Substitutions in a minibinder against a Dreissena polymorpha BEN domain-containing protein

The binder covers a largely helical surface of a BEN domain-containing protein from Dreissena polymorpha, where aliphatic side chains lie among charged and polar ones. All structures and binding effects described here are computed, and none has been measured.

Target sequence: MAIAQAMCRLFTFHQLVTCSMKGATTTTGSPRPSLPAAERNAIIDVIAKTVDKPLVDVEEKMRGCLRHLRLMNN

Starting binder, 74 residues: SDRDAELEILARIMEAAARGEGHLSEATAVAILRFLRRDRREKGSRFSPRALRLLSRAERAAERWLARRRRARQ

Modelled complex:
């Protein structure tokens, strides 16, 4: 999964398992910080152009990758 | 292949950053460069010609960005 592999090169494991794409409040009300905006925005744009997909589809894929990593980290 | 796609994403990210079109931390750029050099050293004989070209593109872009950043700090 090229997107997930690139994310692992660009962000630390701690960021990948603790952060969300744009910051969110969990269902318990605790805040979840966003991935660093500069790196996040650069990655989304480049990936969308590289795989020829809309930005929203790339964002959804990245969100899914973060969700998966969090579940594996429990 | 997934490796070719990963290398293309990294090359384009570093090339955009080197042109001033994206923002990366120096720590991230150094980590990417270390990965690329290690990957070439350990797996270079097994890379396709395309993968080697992508790896070289990414490496050169990272080196240019780091040289520019270090000069700007002087």
């Amino acid at each position: 999964m090229a997107i997930a592999q690139a994310m692992c090169r660009l962000f630390t494991f701690h960021q990948l398992v603790t952060c969300s794409m744009k910051g969110a409040t969990t269902t318990t009300g605790s805040p979840r910080p966003s991935l660093p905006a500069a790196e996040r925005n650069a990655i989304i744009d480049v990936i969308a152009k590289t795989v020829d997909k809309p930005l929203v589809d790339v964002e959804e894929k990245m969100r899914g990758c973060l969700r998966h990593l969090r579940l594996m980290n429990n | 292949s997934d490796r070719d796609a990963e290398l293309e994403i990294l090359a384009r990210i570093m090339e955009a950053a080197a042109r001033g079109e994206g923002h990366l931390s120096e720590a991230t750029a150094v980590a990417i460069l270390r990965f690329l050099r290690r990957d070439r050293r350990e797996k270079g004989s097994r890379f396709s010609p395309r993968a080697l070209r992508l790896l070289s593109r990414a490496e050169r872009a990272a080196e240019r960005w780091l040289a520019r950043r270090r000069r700007a700090r002087q």

In the starting model, the binder's first helix lies against target Q5, R9, L10, I43, V46, I47 and T50. The following loop meets target A38 and E39, and the second helix returns past target L10 and R9. Each mutant is made from, and compared with, the incumbent, meaning the best design so far.

The first substitution, F35->E, replaces a phenylalanine in the binder's second helix that rests against target R9. The mutant behaves as an improved binder in the prediction and becomes the incumbent. Binder E35 forms a salt bridge with target R9, as does binder D39, while binder E6 gains packing against it. Acidic partners probably suit this arginine better than an aromatic ring does.

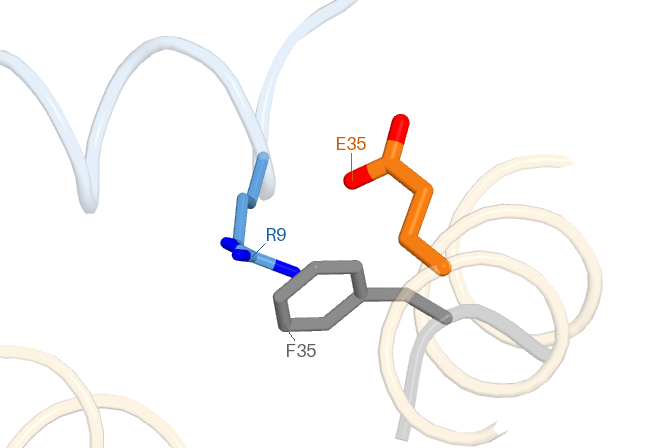
F35->E beside target R9, with the old side chain gray, the new one orange and target residues blue. The close-ups each come from a single predicted structure, whose polar contacts are dashed; only those that persist from model to model count as bonds in the text.

The next mutant combines E6->Y and H23->N. In the first helix, binder E6 touches target Q5 and pairs with target R9, while binder H23 in the loop touches target A38. Modelled binding drops sharply, and the incumbent stays. The mutant cannot be placed reliably on the target. Loss of the salt bridge may contribute, but the two effects cannot be separated.

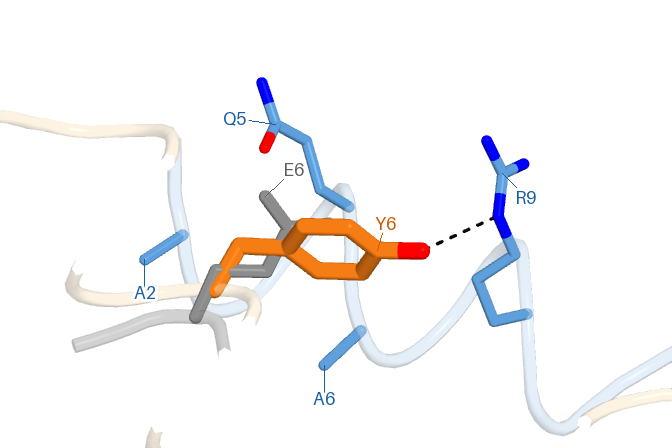
E6->Y with target A2, Q5, A6 and R9.

I13->L and G22->Q alter a first-helix isoleucine lying on target L10, I43 and V46 and a loop glycine with no lasting contact. What the pair produces is much tighter predicted binding, and both are carried forward. Binder L13 meets target L10, A42 and V46, while binder Q22 rests on target A42 and hydrogen-bonds to target D45. Binder S25 and T28 gain hydrogen bonds to target E39, although some packing is lost elsewhere. The added polar contacts may explain the gain, but this mutant alone credits neither substitution.

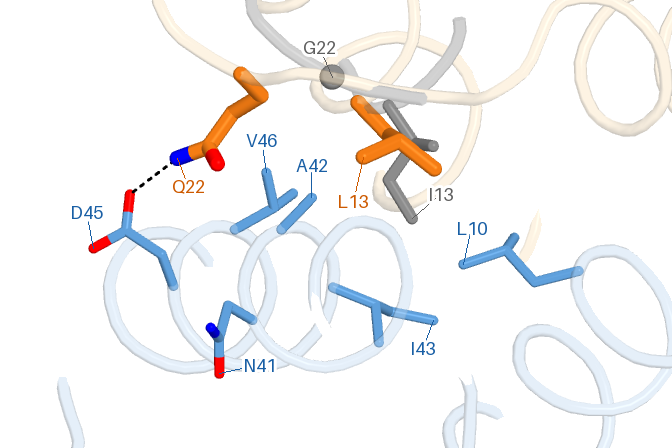
I13->L and G22->Q with target L10, N41, A42, I43, D45 and V46.

L24->A shortens a binder loop residue that leans on target E39. This mutant is predicted to be a severely compromised binder and is set aside. No dependable bound arrangement emerges. The leucine may both cover the glutamate's hydrocarbon stem and hold the loop in shape for its hydrogen bonds.

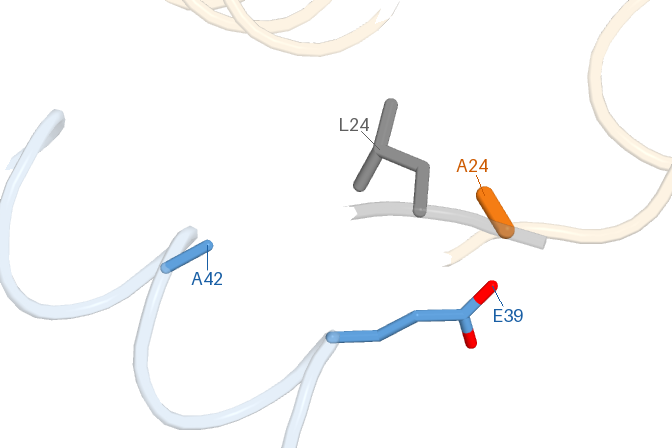
L24->A with target E39 and A42.

L13->E puts a carboxylate where the binder's leucine contacts target L10, A42 and V46. Computed binding falls steeply, so the leucine remains. The model finds no convincing complex, probably because burying a charge among nonpolar side chains costs hydration and supplies no partner in return.

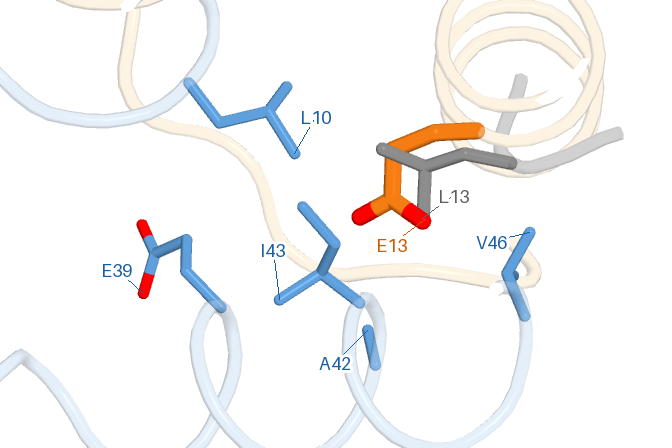
L13->E with target L10, E39, A42, I43 and V46.

A31->R lengthens a residue in the binder's second helix that has no consistent contact with the target. The result is tighter predicted binding, and the mutant becomes the incumbent. Binder R31 hydrogen-bonds to the backbone of target C8 and F11, while binder I32 loses its contact with target L10. The long side chain appears to reach carbonyl groups left available where the target helix ends.

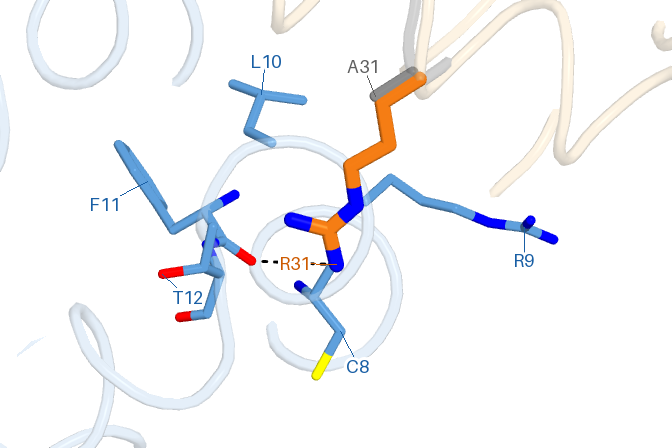
A31->R with target C8, R9, L10, F11, T12 and F13.

Q22->T changes the binder loop residue that touches target A42 and hydrogen-bonds to target D45. In the model the mutant behaves as a far poorer binder, and glutamine is retained. Binder T22 still touches target A42, and binder H23 regains contact with target A38, but the bond to the aspartate is gone. Threonine is probably too short to reach it.

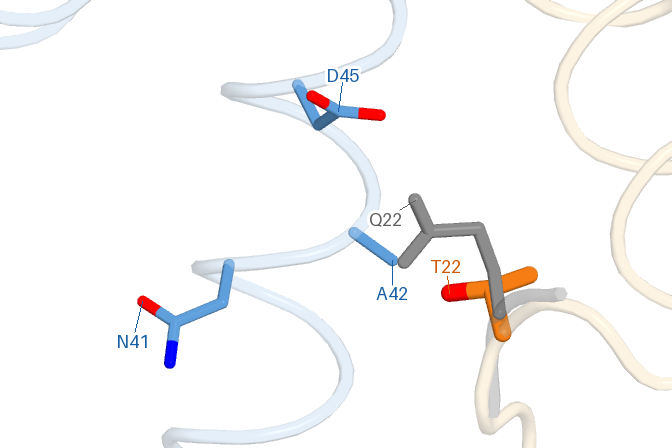
Q22->T with target N41, A42 and D45.

E6->M and L7->F change neighbours in the first helix. Binder E6 touches target Q5 and forms a salt bridge with target R9, whereas binder L7 has no stable target contact. Predicted binding rises, and both substitutions enter the incumbent. Binder M6 lies along target Q5, A6 and R9, while binder F7 stays off the target. Binder D2 gains a hydrogen bond to the backbone of target M1, and binder I9 and R31 gain packing on target I43 and F11, respectively. Closer packing plausibly outweighs the salt bridges lost at binder positions 6 and 35, although neither substitution is tested alone.

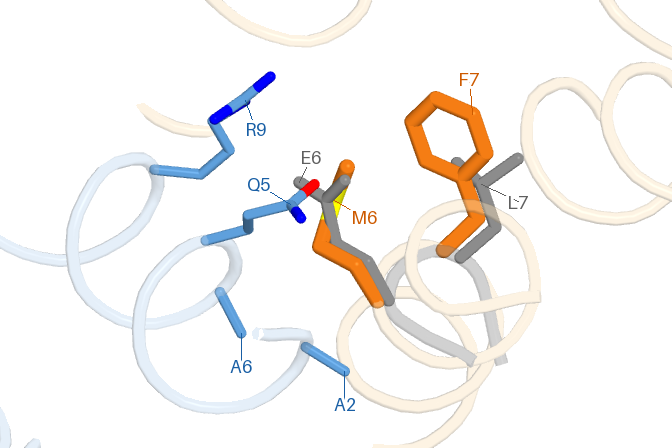
E6->M and L7->F with target A2, Q5, A6 and R9.

E8->D and R31->K both preserve charge. Binder E8, in the first helix, touches target T50, while binder R31 bonds to the backbone of target C8, R9 and F11 and rests on target F11 and T12. What they produce is essentially unaltered computed binding, and the incumbent stands. Binder D8 only grazes target T50. Binder K31 keeps the backbone bonds without packing on target F11, and binder E35 recovers its salt bridge. Lysine seems an adequate hydrogen-bond donor here, though offsetting effects are possible.

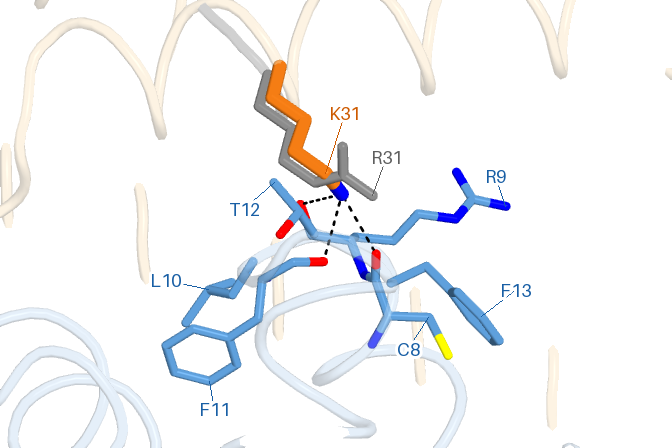
R31->K with target C8, R9, L10, F11, T12 and F13.

R3->T replaces an arginine near the binder's amino terminus that only brushes target Q5. The mutant is predicted to be equivalent to the incumbent and is not adopted. Threonine makes the same marginal contact, and binder I9 picks up target A6. The position appears to contribute little to the interface.

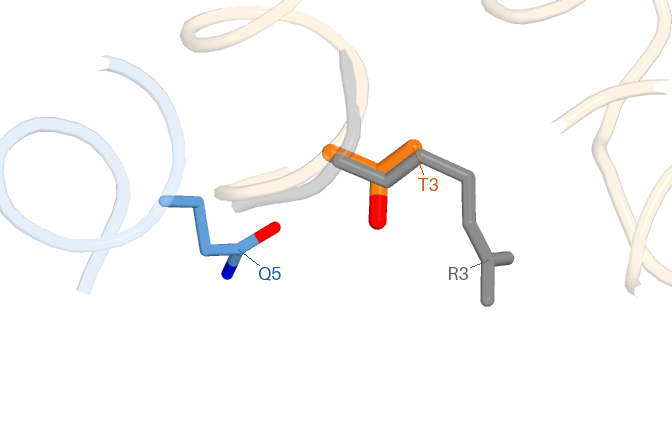
R3->T beside target Q5.

D39->A removes a carboxylate in the binder's second helix that pairs with target R9. Binding drops heavily according to the model, and the aspartate is kept. The mutant has no trustworthy placement on the target, which suggests that this salt bridge helps anchor the second helix.

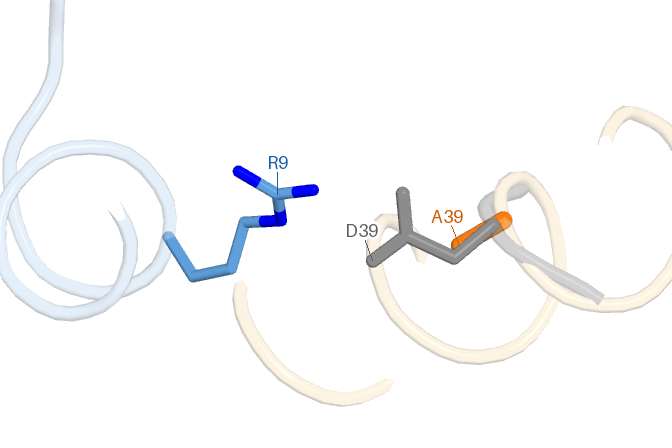
D39->A, laid onto the incumbent's pose, beside target R9.

I9->V and L13->G trim the first helix, where binder I9 contacts target I43 and I47 and binder L13 contacts target A42 and V46. Together they produce much weaker predicted binding, and neither is retained. The bound geometry is left uncertain. Lost hydrophobic contact and glycine's tendency to destabilize helices are both plausible causes, and the share of each substitution is unknown.

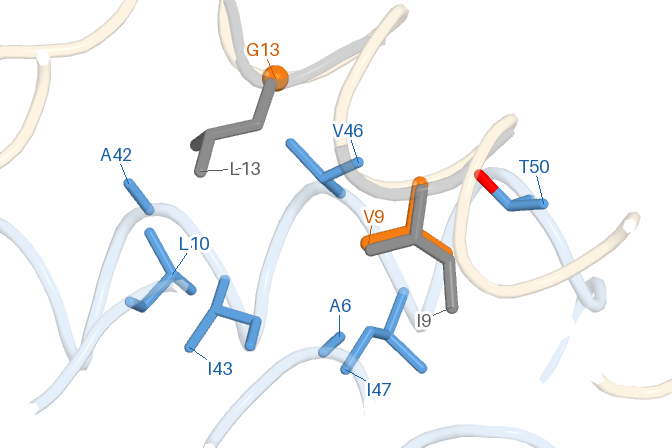
I9->V and L13->G with target A6, L10, A42, I43, V46, I47 and T50.

M6->H places a polar ring where the binder's methionine lies against target Q5, A6 and R9. The mutant behaves as a compromised binder in the calculation, so methionine stays. Binder H6 touches target A2 and Q5 and hydrogen-bonds to target Q5 and R9. Elsewhere, binder I9 trades target I43 for A6, and binder R31 exchanges its backbone bonds to target C8 and F11 for bonding to target L10. The new hydrogen bonds apparently do not repay this rearrangement.

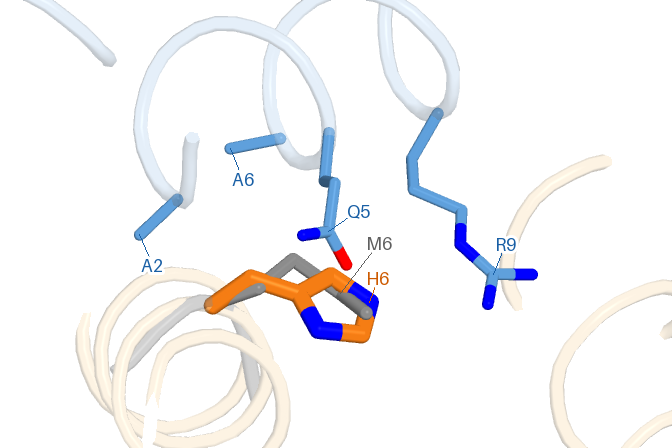
M6->H with target A2, Q5, A6 and R9.

Q22->G restores the binder's starting residue, removing the side chain that meets target A42 and D45. Modelled binding drops, and the incumbent is unchanged. Glycine makes no persistent contact, and binder S25 and T28 lose hydrogen bonds to target E39. The glutamine therefore seems to contribute in its own right, partly by organizing the loop. Glycine costs less than threonine, so the branched residue may carry a penalty beyond the missing bond to target D45.

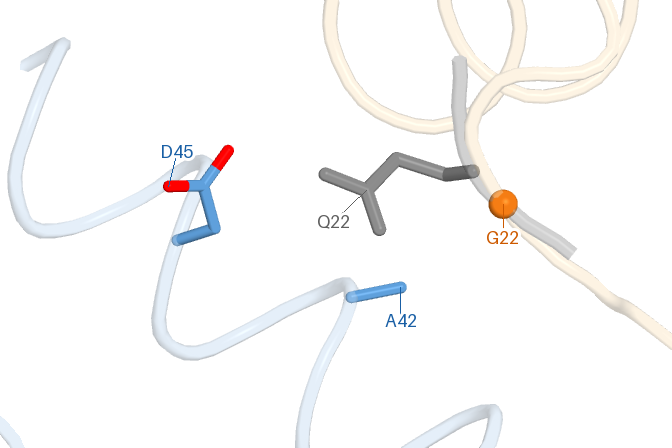
Q22->G with target A42 and D45.

L10->I and R12->E alter residues of the binder's first helix that touch target R9 and T50, respectively. The pair leaves predicted binding about the same and is not carried forward. Binder I10 contacts target A6 instead, and binder E12 merely skims target V46 and T50. Unless the effects cancel, position 10 accepts another aliphatic residue and position 12 tolerates charge reversal.

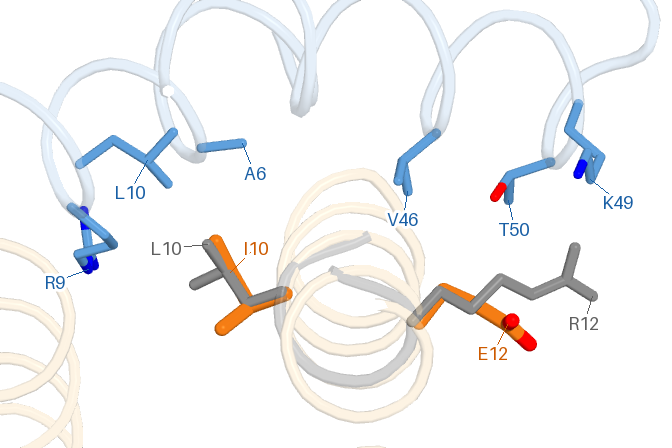
L10->I and R12->E with target A6, R9, L10, V46, K49 and T50.

R31->K is next made alone, at the binder arginine that bonds to the backbone of target C8, R9 and F11 and lies against target F11 and T12. The mutant behaves as the incumbent's equal in the model, and arginine remains. Lysine preserves those bonds and the contact with target T12, and binder E35 again pairs with target R9. This supports the inference that a long, positively charged donor is sufficient.

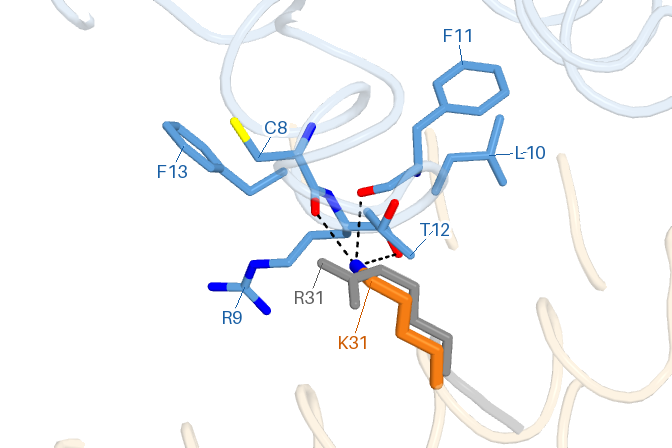
R31->K beside the target segment from C8 to F13.

D39->I exchanges the binder aspartate paired with target R9 for a branched hydrophobic residue. Predicted binding falls far below that of the incumbent, which is kept. No well-defined complex is obtained. Since isoleucine and alanine fare alike despite their different sizes, the missing charge is the likeliest cause.

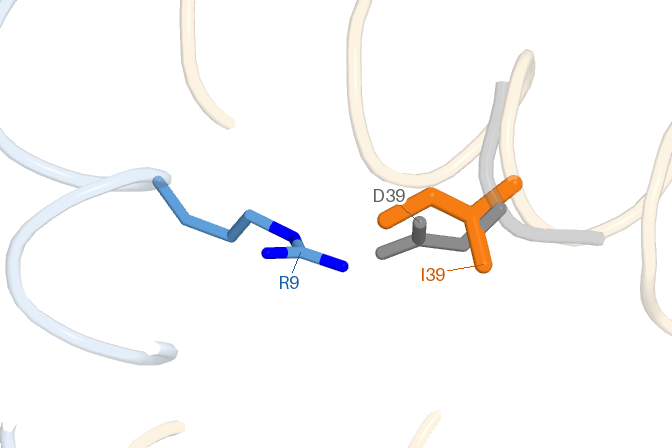
D39->I, laid onto the incumbent's pose, beside target R9.

L10->H replaces the binder leucine that rests against target R9. What it produces is far weaker computed binding, and the leucine stays. The model cannot settle on a bound position. Given the apparent tolerance of isoleucine, a polar ring probably fits poorly in a space suited to aliphatic side chains.

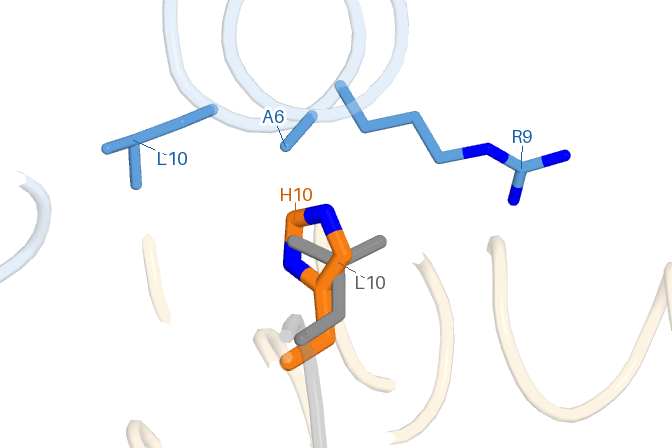
Binder L10->H with target A6, R9 and L10.

The best design overall carries E6->M, L7->F, I13->L, G22->Q, A31->R and F35->E. It is predicted to bind far better than the starting design, and its interface is modelled with confidence.

Final binder sequence: SDRDAMFEILARLMEAAARGEQHLSEATAVRILRELRRDRREKGSRFSPRALRLLSRAERAAERWLARRRRARQ

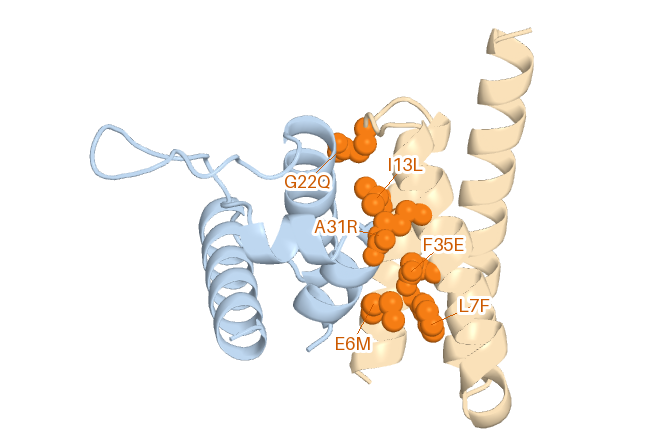
The final complex, with the target pale blue, the binder pale orange and side chains that differ from the start as orange spheres.

The predictions favor a binder that combines aliphatic packing along its first helix with well-placed polar contacts from its loop and second helix. Binder I9 and L13 cover the patch formed by target A42, I43, V46 and I47, while binder M6 and L10 lie against target R9. That arginine also calls for an acidic partner at binder position 39, and glutamate is preferred to phenylalanine at position 35, although its salt bridge does not persist in the final model. In the binder's loop, the favored residues are glutamine at 22, reaching target D45, and leucine at 24, resting on target E39 beside the hydrogen bonds from binder S25 and T28. At binder position 31, either arginine or lysine can engage the target backbone from C8 to F11.

Binder position 3 appears permissive, as do 8 and 12 on the evidence of paired substitutions. The predictions argue against a carboxylate at binder position 13, histidine at 6 or 10, shorter side chains at 22 or 24, trimming 9 and 13 together, and a nonpolar residue in place of the aspartate at 39.